# Shaping a Minibinder Against a DUF1540 Protein

The target was a DUF1540 domain-containing protein from Clostridiaceae, and the sequence used may represent a single domain of it.

Target sequence: MPNLSCGVDNCAYNQNDMCSLNSIKVNGSFANHSEATCCGSFVEKGGFTNAAVDMGPAEPATSVACEAEKCCYNKNCKCHAESIDISGDYAQHQDNTECSTFRQE

Starting minibinder, 67 residues: QTLEEAMREVIEELRRENGSFTVRPLSAEPRLLLYRLRNDRTGRILIVKVVRSEEDGRFYVTIREEQ

Backbone model:
């Protein structure tokens, strides 16, 4: 499981630059650039969070499912990078976020 | 309003505020445009993303500086 650093301060699940979700999904099946990816688990602060999601204390190690098959760290739709960074200053929607660690071979 | 019209408006506003940019399209998908803008005076690079959300049909704009 990668160590997740999350710079999306406006996400309801962000705690101390970590994620309180036990797993996240990165979208962007056809992404050729990091900007075409996003965190599909994003919820804006002040919005309604989904009570059915699995939450715990925010920890750096996070399970990451990933649709971005062109990323060199993606193996079988899971991220195998040692660490990843999710970014999105002032995000109001998941499309304002991205996986900054994305790298096409 | 189309993705291209939305991107044009963003670029026009950036030009009014910052001057001339050399514009290079990086990616175009049905819901997403990604352009690279180099400020001709300073050499600073901006990455501009415009995406139409499938959830609400609205456009979301992200502008960040490339280092």
């Amino acid at each position: 499981m990668p160590n997740l650093s999350c710079g999306v301060d406006n996400c309801a699940y962000n705690q101390n630059d970590m994620c309180s979700l036990n797993s996240i999904k990165v979208n962007g099946s056809f992404a050729n650039h990091s900007e075409a990816t996003c965190c599909g688990s994003f919820v804006e602060k002040g919005g309604f969070t989904n009570a059915a999601v699995d939450m715990g204390p925010a920890e750096p190690a996070t399970s990451v499912a990933c649709e971005a098959e062109k990323c060199c760290y993606n193996k079988n739709c899971k991220c195998h990078a040692e660490s990843i960074d999710i970014s999105g200053d002032y995000a109001q929607h998941q499309d304002n976020t991205e996986c900054s660690t994305f790298r096409q071979e | 309003q189309t993705l291209e019209e939305a991107m044009r408006e963003v670029i026009e506003e950036l030009r009014r505020e910052n001057g001339s940019f050399t514009v290079r399209p990086l990616s175009a998908e049905p819901r997403l445009l990604l352009y690279r803008l180099r400020n001709d005076r300073t050499g600073r690079i901006l990455i501009v993303k415009v995406v139409r959300s499938e959830e609400d049909g609205r456009f979301y704009v992200t502008i960040r500086e490339e280092q």

The site of interest on the target was built mostly from loops, with a few helical residues, and drew on two stretches of chain: Phe30 to Thr37 and Gly88 to Glu98. All structures and binding outcomes described here were computed rather than measured.

Each mutant was made from the best design so far, called the baseline, and compared with it. The first baseline was the starting design, which could not be placed on the target with confidence.

## The binder's strands

The first mutant, L32V, put a shorter, branched side chain on strand 2, where Leu32 had no reliable contacts. Computed binding stayed about the same, and leucine was retained. The mutant's placement was also uncertain, so the result said little about what this position needed.

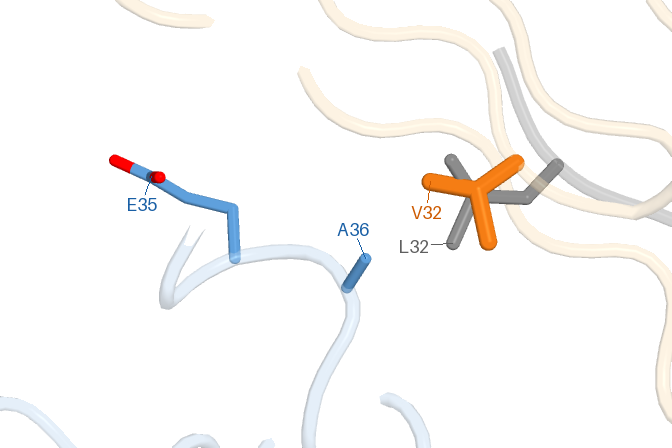
L32V is shown near target Glu35 and Ala36, with the old side chain in gray, the new one in orange and target residues in blue. Throughout, dashed lines are the polar contacts of just the one model drawn; the text goes by what most predictions agree on, which may be fewer bonds.

S53Q+Y60F lengthened a polar side chain on strand 3 and removed a hydroxyl from an aromatic ring on strand 4. Neither original residue had an assignable partner. The pair was computed to be unfavorable and was dropped. No dependable binding mode emerged, and the loss could not be traced to either mutation.

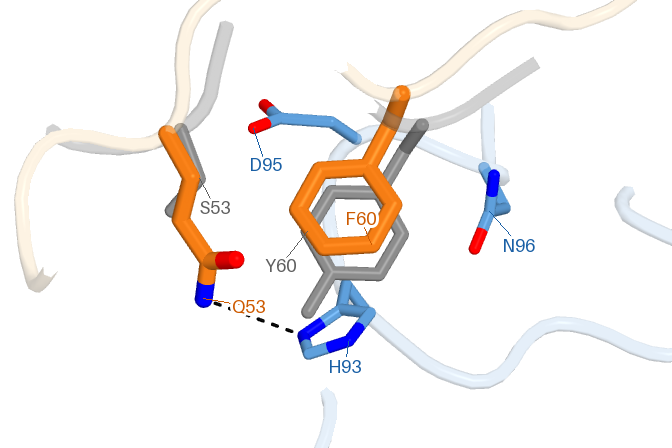
S53Q+Y60F is shown with target His93, Asp95 and Asn96.

On strand 1, L26N exchanged a leucine with no established contacts for a polar amide. Computed binding was essentially unchanged, and the baseline stood. The complex remained too uncertain to interpret.

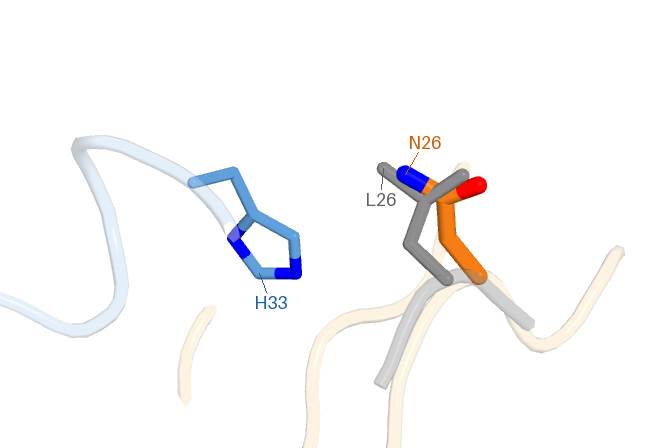
L26N is shown beside target His33.

I47V trimmed one carbon from Ile47 on strand 3, whose partners were likewise undefined. The mutation was computed to be neutral and was not adopted. Both residues suit a strand, and this conservative exchange left the binder's position unresolved.

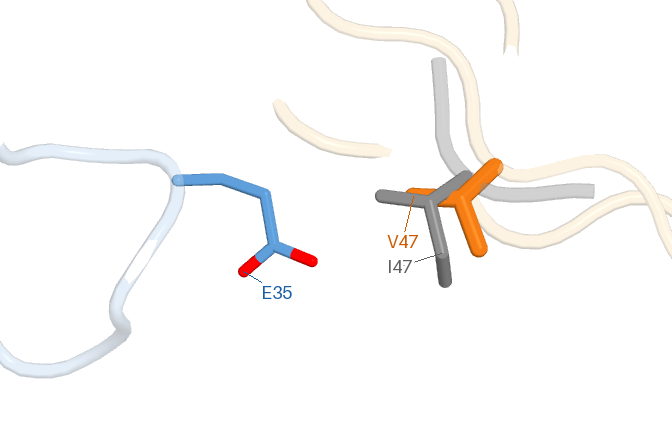
I47V is shown beside target Glu35.

Y60L+R64N removed an aromatic ring and a positive charge from strand 4, again with no trustworthy contacts to compare. Computed binding went down, so both original residues stayed. The mutant had no reliable placement from which to explain the decline.

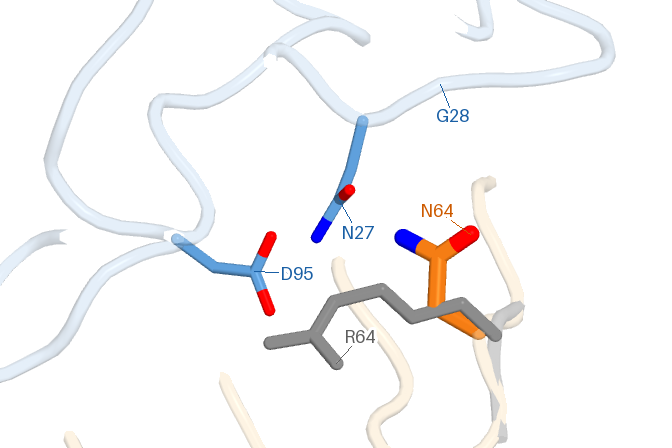
R64N is shown with target Asn27, Gly28 and Asp95, with the old binder superimposed on the new pose.

## Strand 1 and the Phe30 loop

S27E replaced a small strand 1 serine, which had no assignable contacts, with a longer, acidic glutamate. Computed binding went up, and the mutant became the baseline. The binder now had a defined position, in which Glu27 lay against target Ala31 and Asn32 and formed hydrogen bonds to the backbone of Asn32 and His33 and to the His33 side chain. Glutamate probably anchored this loop by reaching hydrogen-bond donors too distant for serine.

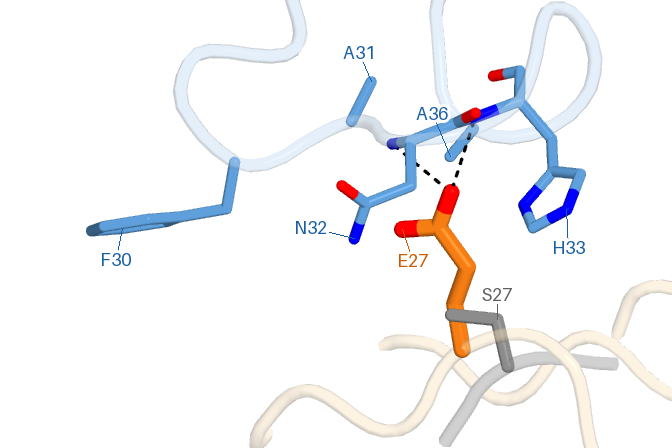
S27E is shown with target Phe30, Ala31, Asn32, His33 and Ala36.

Farther along the strand, Glu29 rested against target Phe30, and E29Y gave it an aromatic ring. The mutation was expected to hurt and was rejected. With tyrosine, the binder could no longer be placed confidently. Aromatic rings often pair well, but this one may have been too bulky or rigid to fit beside the loop.

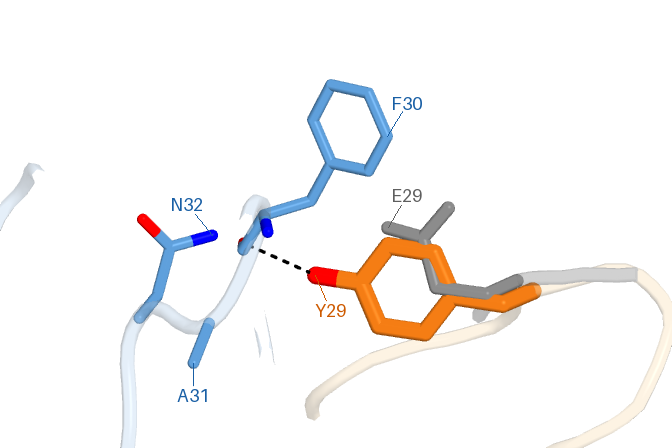
E29Y is shown with target Phe30, Ala31 and Asn32.

## Around His93, His33 and Asp95

E55D shortened an acidic residue in a binder loop, where Glu55 only grazed target His93. This change was computed to be favorable and was carried forward. Asp55 formed a hydrogen bond to His93, suggesting that the shorter side chain fitted this edge of the site better, although the bond itself need not have been the cause.

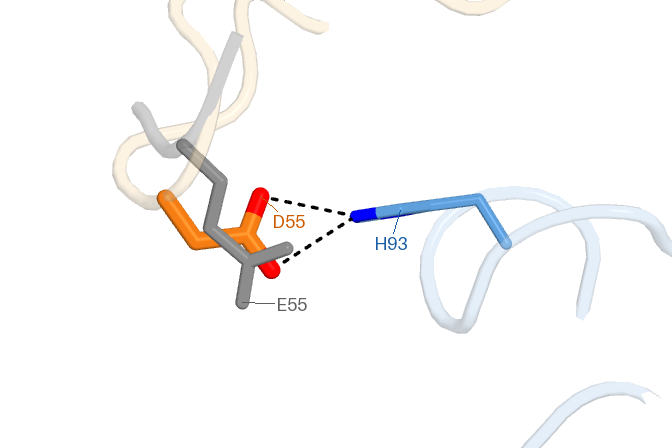
E55D is shown beside target His93.

Back on strand 1, L26V altered a leucine that leaned on target His33. Computed binding went down, and Leu26 was kept. Valine still touched His33, so the contacts alone did not explain the loss. Leucine's greater reach may have covered the ring more fully.

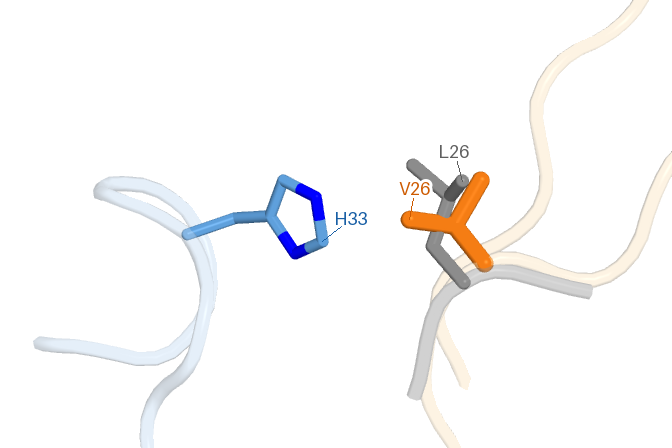
L26V is shown beside target His33.

V51T swapped a methyl group for a hydroxyl on strand 3, where Val51 sat against target Asp95. Computed binding went up sharply, and Thr51 joined the baseline. Threonine preserved the packing and added a hydrogen bond to Asp95. Because the two residues have nearly the same shape, the likely benefit was that a carboxylate gained a polar partner with little disturbance to the strand.

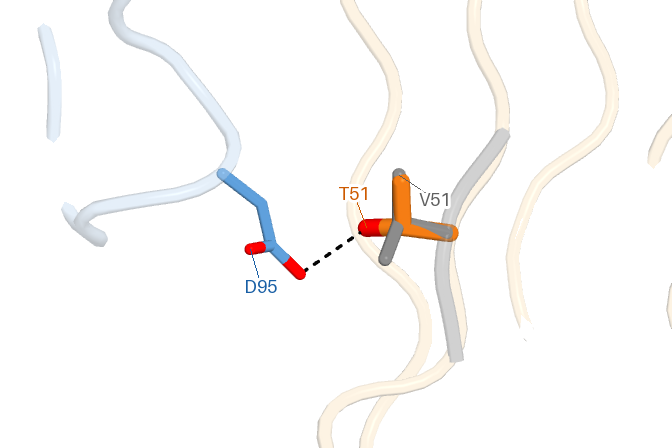
V51T is shown beside target Asp95.

## The binder's helix and the Glu35 region

R15E reversed a charge on helix 1, where Arg15 made no persistent contact with the target. Computed binding held level, and the mutation was set aside. Glu15 made no lasting contact either, as expected for a position away from the interface.

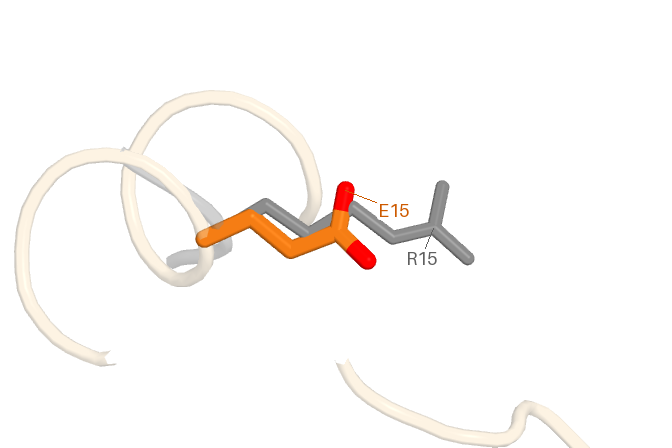
R15E is shown with no target residue near enough to be drawn.

I47V+E66R combined a smaller side chain on strand 3 with a charge reversal near the binder's C terminus. Ile47 had touched target Glu35, whereas Glu66 had no stable partner. The pair was expected to help, and both mutations entered the baseline.

Val47 still touched Glu35, while Arg66 lay against Glu35 and formed salt bridges with it and target Glu98. Nearby, binder Lys49 gained packing against Glu35, and binder Arg64 traded its salt bridge with Glu35 for a hydrogen bond to the backbone of target Asn96. Better charge complementarity was a plausible explanation. Neither mutation could be credited alone, however, because I47V had been tested singly only before the binder had a defined position.

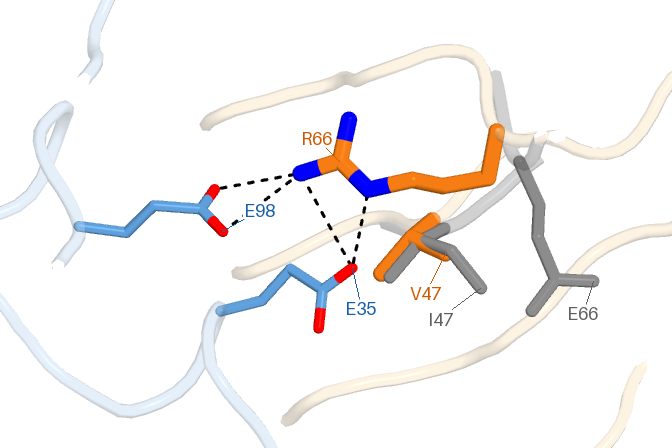
I47V+E66R is shown with target Glu35 and Glu98.

## From the binder's loop to the middle of the sheet

D55N removed the charge from Asp55, which in this baseline only brushed target His93. Computed binding was about the same, and aspartate remained. Asn55 had no regular target contact, and the hydrogen bond from binder Ser53 to His93 disappeared. Evidently the charge at position 55 was dispensable here, so the earlier gain from E55D may have owed more to length.

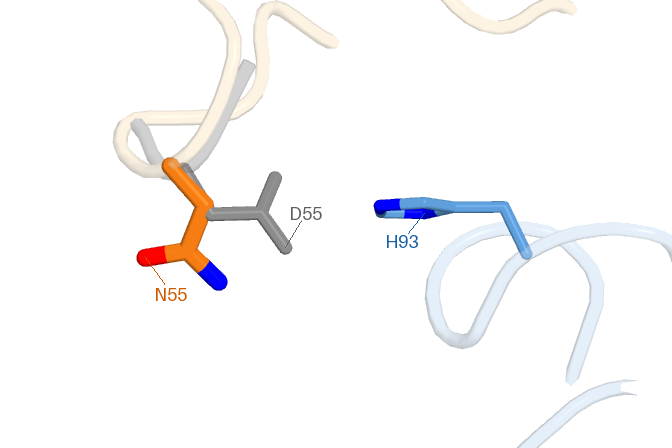
D55N is shown beside target His93.

L32A cut back the strand 2 leucine that rested on target Ala36. Computed binding went down steeply, and the mutant was discarded. Ala32 lost steady contact with the target, and binder Lys49 lost both its packing against Glu35 and its hydrogen bond to the Thr97 backbone. Leucine thus seemed to supply a hydrophobic contact and to support neighboring polar ones. The neutral result for L32V had come when there was no defined interface to disrupt.

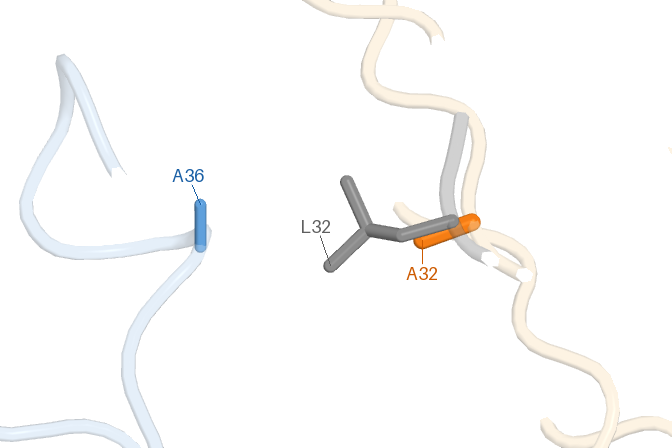
L32A is shown beside target Ala36.

K49R kept a positive charge on strand 3 but changed its shape. Lys49 had packed against target Glu35 and donated hydrogen bonds to the backbone of Glu35, Asp95 and Thr97. The mutation was computed to be strongly unfavorable, so lysine stayed.

Arg49 nevertheless retained those contacts and added a hydrogen bond to the backbone of target Thr37. Binder Tyr60 also gained contact with Asp95, and binder Arg64 a salt bridge with Glu98. These contacts did not account for the outcome. Possibly the broad guanidinium group fitted poorly among backbone carbonyls that suited lysine's compact ammonium group.

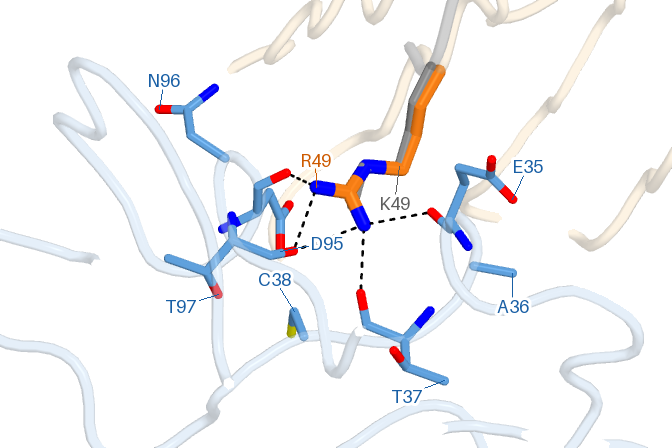
K49R is shown with target Glu35, Ala36, Thr37, Cys38, Asp95, Asn96 and Thr97.

## Strands 3 and 4 beside His93

S53K placed a long, positive side chain on strand 3, where Ser53 had formed a hydrogen bond to target His93. It was expected to hurt and was not kept. Lys53 lay against the histidine without that bond. Since D55N had lost the same bond at no apparent cost, lysine's bulk or charge probably contributed.

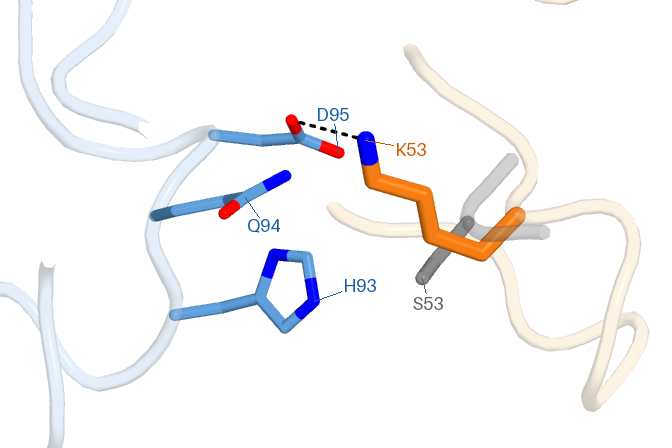
S53K is shown with target His93, Gln94 and Asp95.

Y60S replaced the strand 4 tyrosine, which packed against target His93, with a small polar residue. Computed binding went down, and Tyr60 was retained. Ser60 formed a hydrogen bond to target Asn96, but His93 lost both the tyrosine contact and its bond to binder Ser53. The new hydrogen bond apparently could not replace the surface that tyrosine had covered. The earlier double mutants that replaced Tyr60 were consistent with a preference for tyrosine, though neither isolated it.

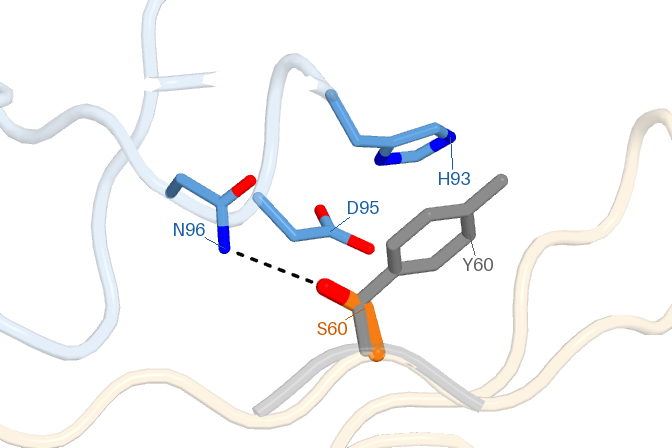
Y60S is shown with target His93, Asp95 and Asn96.

## The interface as a whole

The best design carried S27E+I47V+V51T+E55D+E66R. Its computed binding was far better than that of the starting design, and its interface was predicted with confidence.

Final sequence: QTLEEAMREVIEELRRENGSFTVRPLEAEPRLLLYRLRNDRTGRILVVKVTRSEDDGRFYVTIRERQ

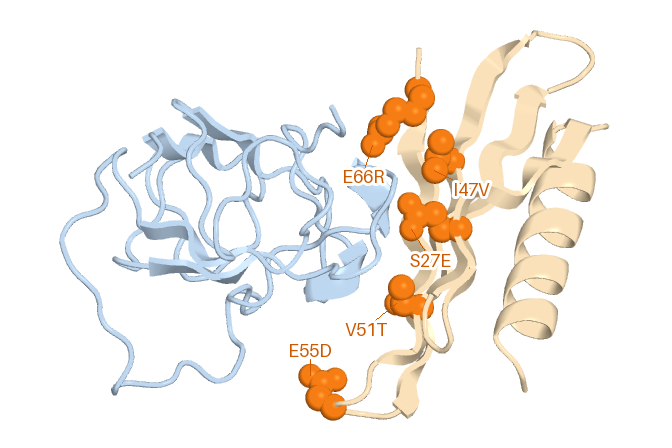
The final complex is shown with the target in pale blue, the binder in pale orange and the side chains that differ from the start as orange spheres.

The predictions favored a sheet presenting well-fitted polar groups to both stretches of the target. On the binder, this meant glutamate at 27 to engage Asn32 and His33, threonine at 51 to donate a hydrogen bond to Asp95, and lysine at 49 to link the backbone of Glu35 with that of Asp95 and Thr97. Arginine at 66, introduced together with valine at 47, complemented the acidic Glu35 and Glu98. Binder Val61, Thr62 and Arg64 added hydrogen bonds around target Asn96, although none was tested alone.

Around these polar contacts, the predictions favored leucine at 32 against Ala36, leucine at 26 against His33, glutamate at 29 against Phe30, and tyrosine at 60 with a small serine at 53 beside His93. Aspartate was preferred to glutamate at 55, but charge mattered little there or at 15.

The changes most to be avoided were alanine at 32 and arginine at 49, followed by valine at 26, tyrosine at 29, lysine at 53 and serine at 60. Computed binding appeared to depend more on the size and shape of each side chain than on how many contacts it made.